Student: The target is a luciferase domain-containing protein from Streptosporangiaceae, possibly just one domain of it: MLSRWRPVRDDSNMAVRAHTSDRSTEGVANVAAQLVRWPDLALKRTRRGLGFRSGGREIVRMPGDHTAELLLTTAVIDRWARVLTDCRRVTPGRDAGWVTMTIEGKADADLFLSLVSVAIKVNQASR

The starting minibinder is: MDIKEFKKEYEELKKKLEKKAEKASSPRDKLIYERLYGALEIPYFLLKEYANSKDPEYRSLIKLIEALFDFIKENL

Predicted starting complex, target first:
């Protein structure tokens, strides 16, 4: 079976996209719209915004329009510490194992989706 | 790593991930390999888009993309 799951960078859905400035309106909302279609994530609304769960554990939070949080785990954060320090768009979160990313355009959103794929892998129960 | 070496590595990893997804014995494992396949495409596309950028912020992003590639290699 060679059926591919949807490529993350595929933007063939341009017809549903309103003409907008991409500084603020394509960030978190665009990421959330894509994550909703991922069958291994479950959307949950919280008092602090949208959340996404993998295997019953919340791994994505969206507390603001341009802010997303991701559970990368302490192991990945420690391994990537120097790289994350140099990349100003990905910063330590409030909670251990979490990072915060500012999403201001398509490149940020696409990168965040790649990081969610990492987070799903590292938060697998059998790992 | 320059863009030509990245392209070669990308194509090799892409093939390995496709094989892993095809051989996966569980739907969960299959989905994870397909997700890692998607995670590989975005960094490669970003490198192609910004390879000639003079913006220091994109230089830092390239280092994160390299870390993503290394992560994917380790999970094969």
């Amino acid at each position: 079976m060679l059926s591919r799951w949807r490529p993350v960078r595929d933007d063939s859905n341009m017809a549903v996209r309103a003409h907008t400035s991409d500084r603020s309106t394509e960030g978190v909302a665009n990421v959330a719209a894509q994550l909703v279609r991922w069958p291994d994530l479950a959307l949950k609304r919280t008092r602090r915004g949208l959340g996404f769960r993998s295997g019953g554990r919340e791994i994505v939070r969206m507390p603001g329009d341009h802010t997303a949080e991701l559970l990368l785990t302490t192991a990945v954060i420690d391994r990537w510490a120097r790289v994350l320090t140099d990349c100003r768009r990905v910063t330590p979160g409030r909670d251990a194992g979490w990072v915060t990313m500012t999403i201001e355009g398509k490149a940020d959103a696409d990168l965040f989706l790649s990081l969610v794929s990492v987070a799903i892998k590292v938060n697998q129960a059998s790992r | 790593m320059d863009i030509k070496e990245f392209k070669k590595e990308y194509e090799e990893l892409k093939k390995k991930l496709e094989k892993k997804a095809e051989k996966a014995s569980s739907p969960r494992d299959k989905l994870i390999y397909e997700r890692l396949y998607g995670a590989l495409e975005i960094p490669y596309f970003l490198l192609k888009e910004y390879a000639n950028s003079k913006d220091p912020e994109y230089r830092s992003l390239i280092k994160l993309i390299e870390a993503l590639f290394d992560f994917i290699k380790e999970n094969l």

Tutor: All structures and binding outcomes here are computer predictions rather than measurements.

Student: The first round is E22→M. Keep or toss, binding-wise?

Tutor: Either; predicted binding is about the same. Position 22, in the binder's first helix, has no lasting contact with the target as glutamate or methionine, so the greasier side chain has no apparent partner. The starting design remains the reference.

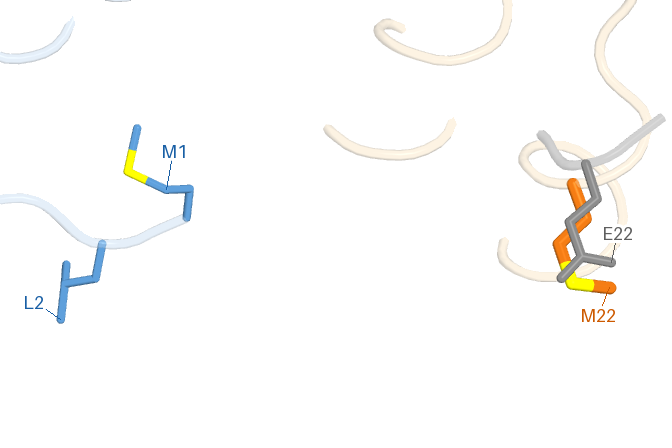
E22→M near target M1 and L2, with the old side chain gray, the new one orange and target residues blue. In every panel, a dashed line is a polar contact in that particular model; the text follows the consensus of the predictions, so the two can differ.

Student: Does R28→K/A39→G bring about stronger binding than the reference?

Tutor: No, computed binding roughly matches it, and neither edit is kept. Both are in helix 2. Binder R28 only grazes target Q124, while lysine rests against it. Binder A39 lies against target S114, and glycine, with no side chain, hydrogen-bonds to that serine through its backbone. Together these exchanges bring no clear gain.

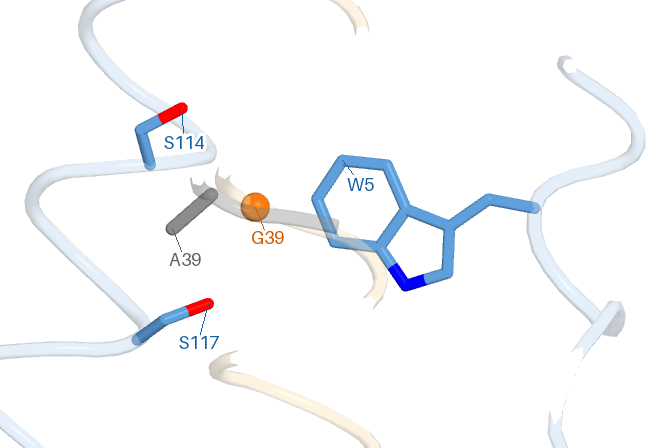
A39→G with target W5, S114 and S117.

Student: How would E18→Y change the interaction with the target?

Tutor: It likely wouldn't change its predicted strength. The binder settles somewhat differently, but neither glutamate nor the aromatic ring finds a stable target partner from this spot in helix 1. The reference stands.

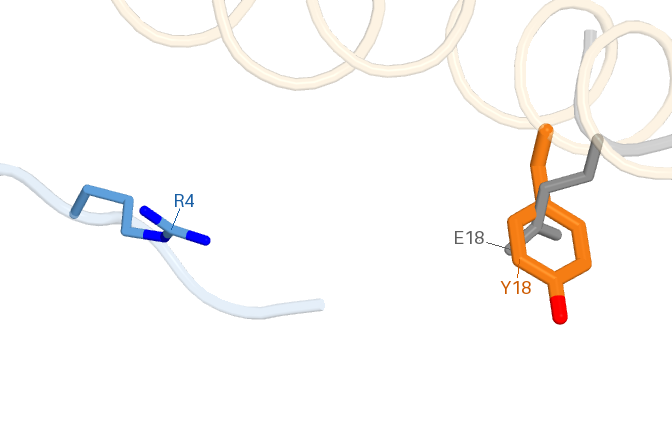
E18→Y with target R4.

Student: And A21→I/L61→K: keep or toss?

Tutor: Keep; predicted binding improves greatly, making this the new reference. Binder L61, in helix 3, lies against target L111. Lysine instead forms a salt bridge with target D108, though it also comes near the positive R89. Binder L68 gains contact with target S114, while binder I32 leaves target K121 and binder S60 loses its hydrogen bond to the backbone of target D86.

Student: So is the salt bridge responsible?

Tutor: Plausibly, since binder position 21 stays off the target with either residue. But isoleucine could influence how helix 1 sits in the fold, and the edits come together, so neither earns the credit alone.

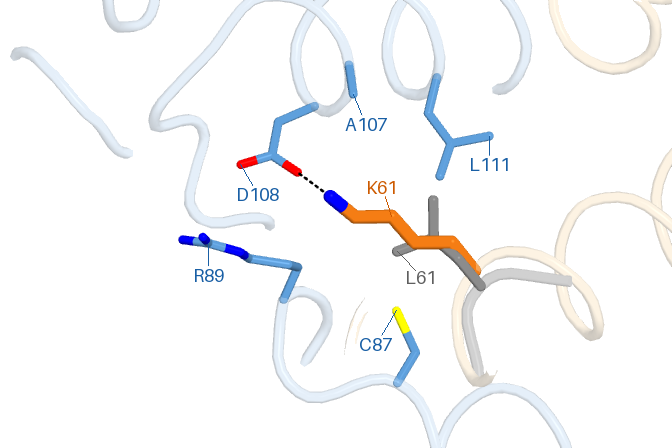
L61→K with target C87, R89, A107, D108 and L111.

Student: Does A39→P give stronger binding than this reference?

Tutor: No, modelled binding weakens, so alanine stays. Proline keeps the contact with target S114 and adds S117. Binder I32 and E57 also pick up target K121 and R88, but binder P43 comes away from S114. The added contacts don't account for a loss. Proline lacks the backbone NH that a helix uses for hydrogen bonding, so it may distort helix 2 where it meets the target.

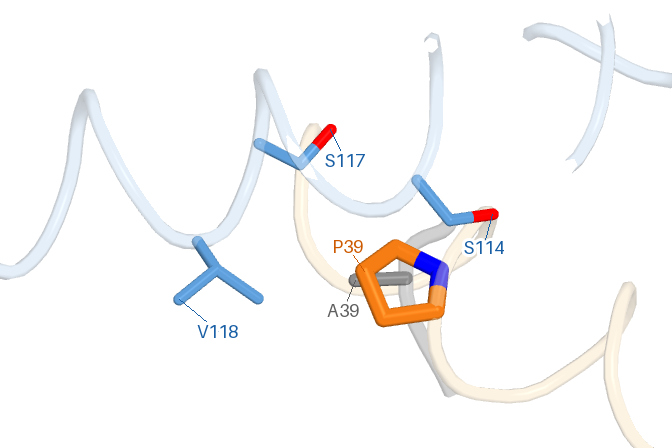
A39→P with target S114, S117 and V118.

Student: How would D70→E affect the interaction?

Tutor: Probably very little, by the prediction, and it isn't carried forward. The aspartate in helix 3 just brushes target R79, and glutamate, though longer and equally charged, makes no persistent contact. Elsewhere the gains and losses seem to balance; for instance, binder K61 reaches target L111 as binder L64 leaves it.

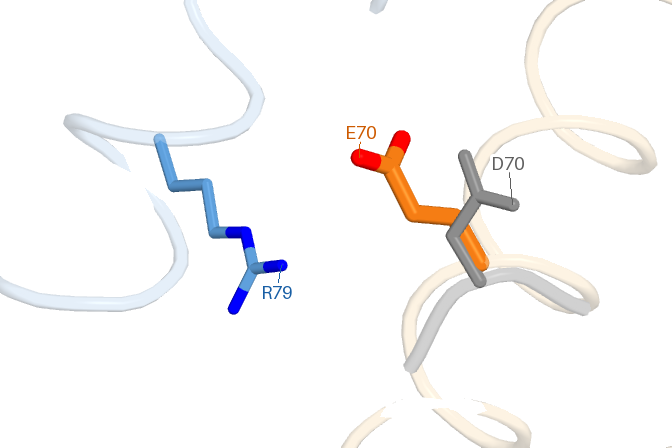
D70→E with target R79.

Student: Keep or toss R35→L?

Tutor: Toss; binding is predicted to worsen. Binder R35, in helix 2, leans on target W38, forms a salt bridge with D40 and has a backbone hydrogen bond to S117. Leucine keeps W38 and reaches I120, but both polar interactions go. Binder I32 regains target K121, while binder L68 loses S114. Hydrophobic contact apparently can't replace a long, positive side chain beside that aspartate.

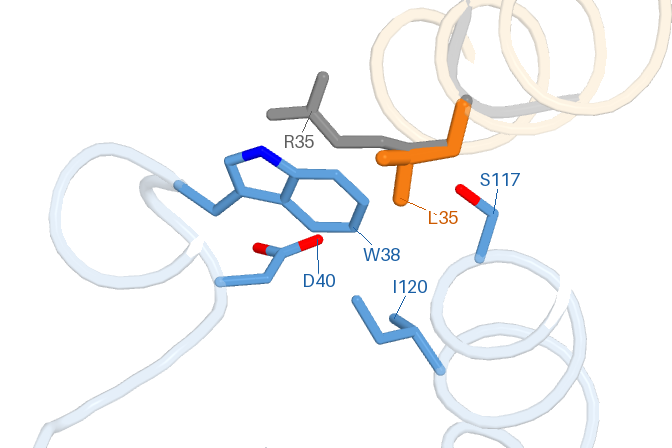
R35→L with target W38, D40, S117 and I120, the old binder overlaid on the new pose.

Student: Does L31→V/I32→H strengthen binding?

Tutor: No, predicted binding weakens sharply, and the pair is dropped. In the reference, these helix 2 residues cover neighboring patches: L31 meets target P39 and D40, and I32 meets Q124. The variant can't be placed reliably on the target, so there are no new contacts to read. Valine has less reach and histidine is more polar; either change, or both, might unsettle this end of the interface.

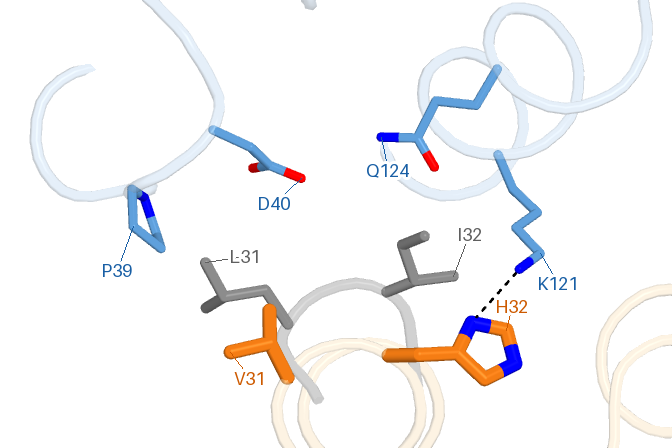
L31→V/I32→H with target P39, D40, K121 and Q124.

Student: What would L68→I do to the interaction?

Tutor: It would strengthen it, according to the prediction, and this becomes the reference. Leucine in helix 3 touches target W80, S114 and L115. Isoleucine retains only L115, while binder I32 picks up target K121. The two side chains are the same size and both hydrophobic, but isoleucine branches closer to the backbone. That shape may let the binder seat better, though the contacts alone don't explain the gain.

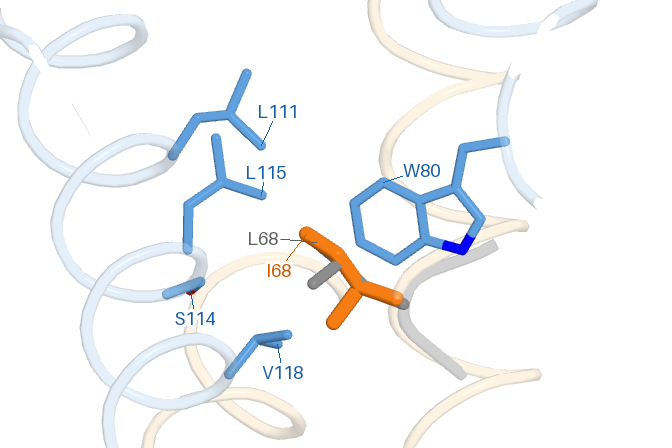
L68→I with target W80, L111, S114, L115 and V118.

Student: R35→K/A67→G: keep or toss?

Tutor: Toss; computed binding is far worse. Lysine at binder position 35 preserves the positive charge, the contact with target W38 and the backbone hydrogen bond to S117, yet loses the salt bridge to D40. In helix 3, A67 rests on target W80, whereas glycine only skims W80 and V83. Binder F71 now touches W80 and binder K63 meets target D86, without making up the difference.

Student: Which edit does the damage?

Tutor: They can't be separated. Both leucine and lysine lose the D40 bridge, suggesting that arginine's reach and broad charged tip matter. But glycine also removes a methyl group from the tryptophan's surface and may loosen the helix.

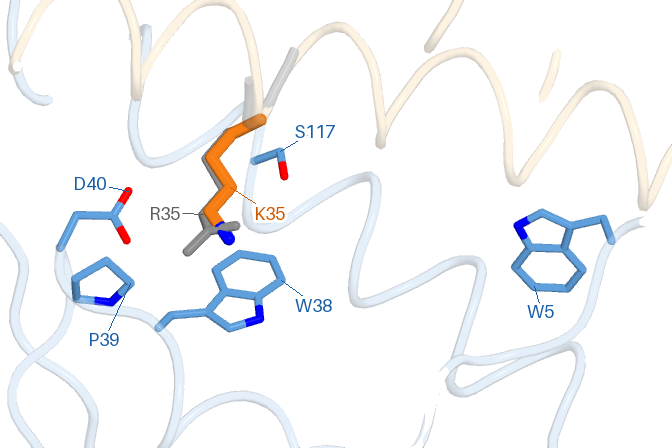
R35→K with target W5, W38, P39, D40 and S117.

Student: Does P43→G bring about stronger binding than the reference?

Tutor: Yes, much stronger binding is predicted, and it is the new reference. Proline in helix 2 presses against target S114, which glycine hardly reaches. Meanwhile binder R35 gains target I120 and binder I68 gains V118, although binder L31 lets go of D40. Removing the ring frees space and restores a backbone NH, which may let the binder's helices settle closer to the target's hydrophobic residues.

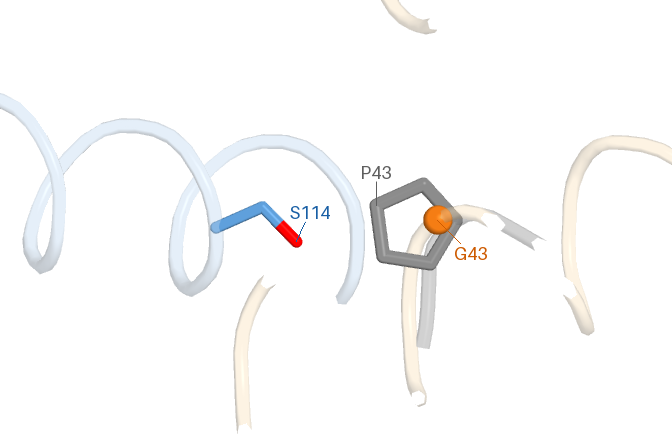
P43→G with target S114.

Student: How would Y50→L/A67→P change the interaction?

Tutor: It would weaken it greatly in the prediction, so the reference stays. Binder Y50, in helix 2, lies against target A107, and binder A67 against target W80. No trustworthy bound arrangement emerges for the variant. Proline could disrupt helix 3, and leucine could cover less of the target than tyrosine's ring, but neither edit is tried alone.

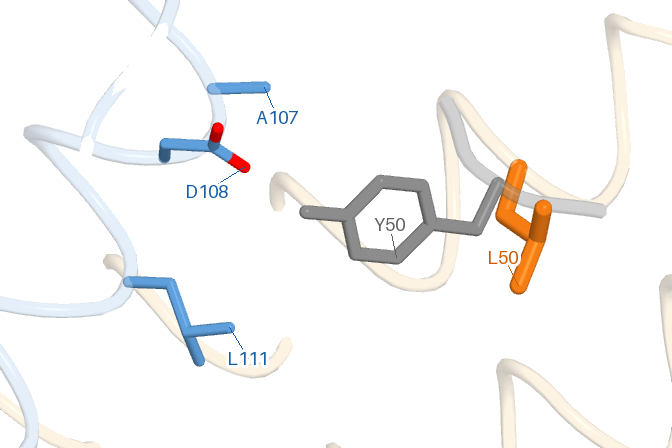
Y50→L with target A107, D108 and L111, the variant overlaid on the earlier design's pose.

Student: Keep or toss L31→M/I32→L?

Tutor: Either; expected binding is essentially unaffected, so the reference holds. Methionine keeps leucine's contact with target P39 and adds D40. At binder position 32, leucine keeps target Q124 but gives up K121. Compared with valine and histidine, this pair better preserves length and hydrophobic character, which may be why it is tolerated.

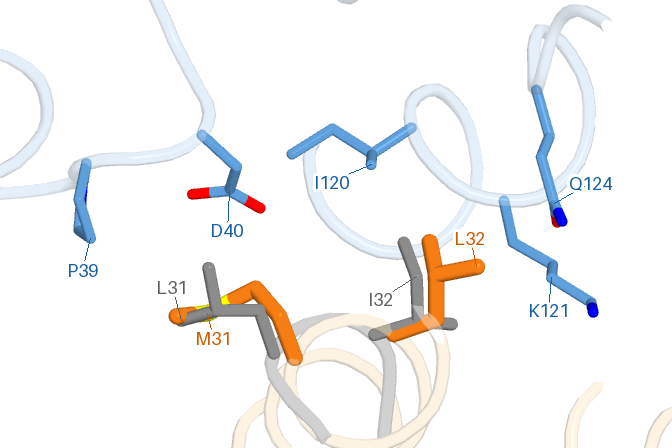
L31→M/I32→L with target P39, D40, I120, K121 and Q124.

Student: Does K23→N yield stronger binding?

Tutor: No, modelled binding is about level with the reference, and lysine stays. Neither residue engages the target from helix 1, so the lost charge seems to matter little.

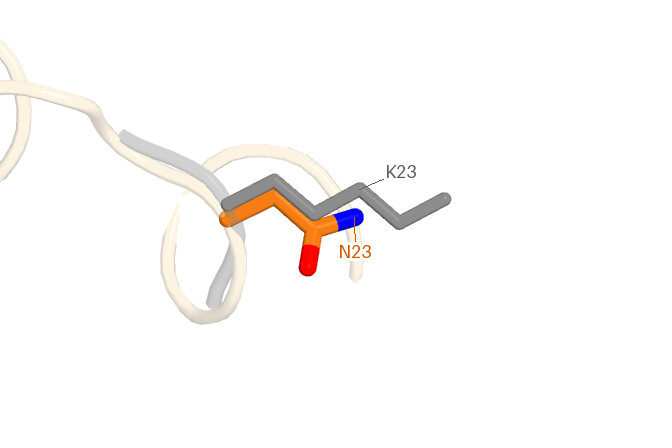
K23→N, with no target residue near enough to draw.

Student: How would L31→M alone change the interaction?

Tutor: It likely wouldn't, as predicted binding is similar. Binder L31 touches target P39, while methionine touches the adjacent D40 instead. Either long hydrophobic side chain seems adequate against this target loop, and leucine is retained.

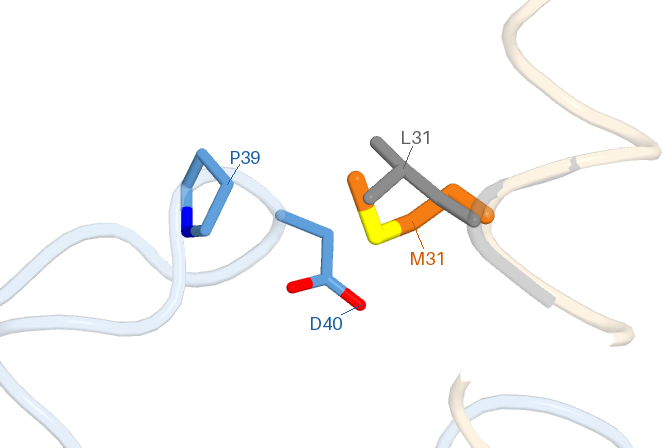
L31→M with target P39 and D40.

Student: S60→A: keep or toss?

Tutor: Either; computed binding hardly moves, and the reference is unchanged. Serine and alanine in helix 3 both sit against target D86 and C87. Serine's hydrogen bond has been absent since A21→I/L61→K, so its hydroxyl is probably dispensable. Binder K61 gains target L111 while binder L46 loses D110.

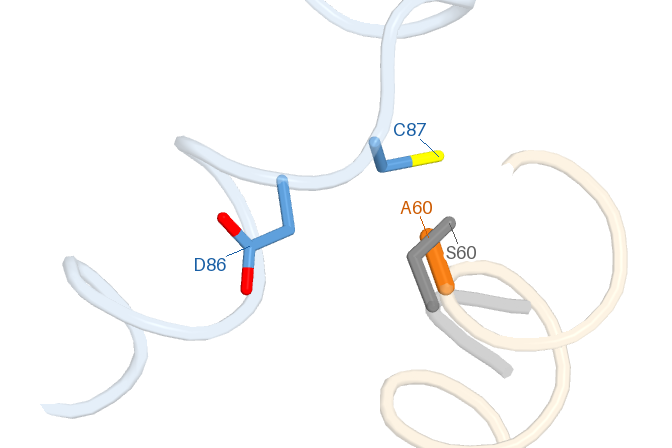
S60→A with target D86 and C87, the old binder overlaid on the new pose.

Student: Which design is best overall?

Tutor: The one carrying A21→I/P43→G/L61→K/L68→I, which has a confidently modelled interface and is predicted to bind far better than the start: MDIKEFKKEYEELKKKLEKKIEKASSPRDKLIYERLYGALEIGYFLLKEYANSKDPEYRSKIKLIEAIFDFIKENL

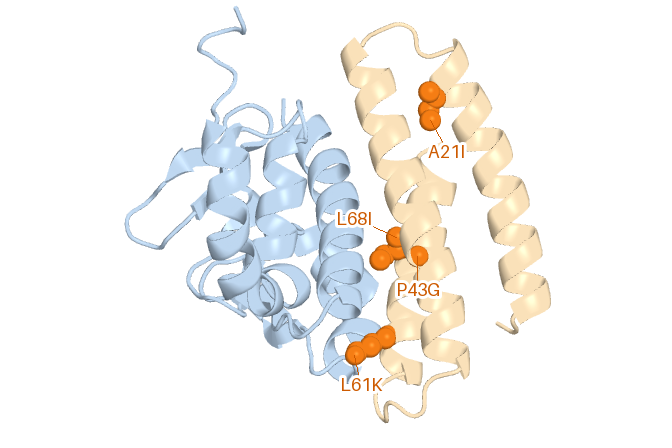
The whole final complex, with the target pale blue, the binder pale orange and side chains that differ from the start as orange spheres.

Student: So what does this target want from a binder?

Tutor: The predictions favor an interface carried by binder helices 2 and 3, with a hydrophobic center. Binder L46, L64, A67, I68 and F71 together cover target W80, V83, L111, L115, V118 and V122, and isoleucine does better than leucine at 68. Near target S114, small residues are favored: glycine at binder position 43, and alanine or possibly glycine at 39.

Around that center, the favored design pairs charges: binder R35 with target D40, binder K61 with target D108, and binder E74 with target R79. Arginine at 35 has the most direct support, since K61 arrives alongside I21 and E74 is never varied. Binder positions 31 and 32 appear to suit sizeable hydrophobic side chains, while the single edits at 18, 22, 23, 60 and 70 make little difference.

The predictions argue against proline at binder positions 39 and 43, and against leucine at 35. They also disfavor L31→V/I32→H, R35→K/A67→G and Y50→L/A67→P, though only as pairs, so keeping A67 against target W80 is a sensible precaution rather than a demonstrated need.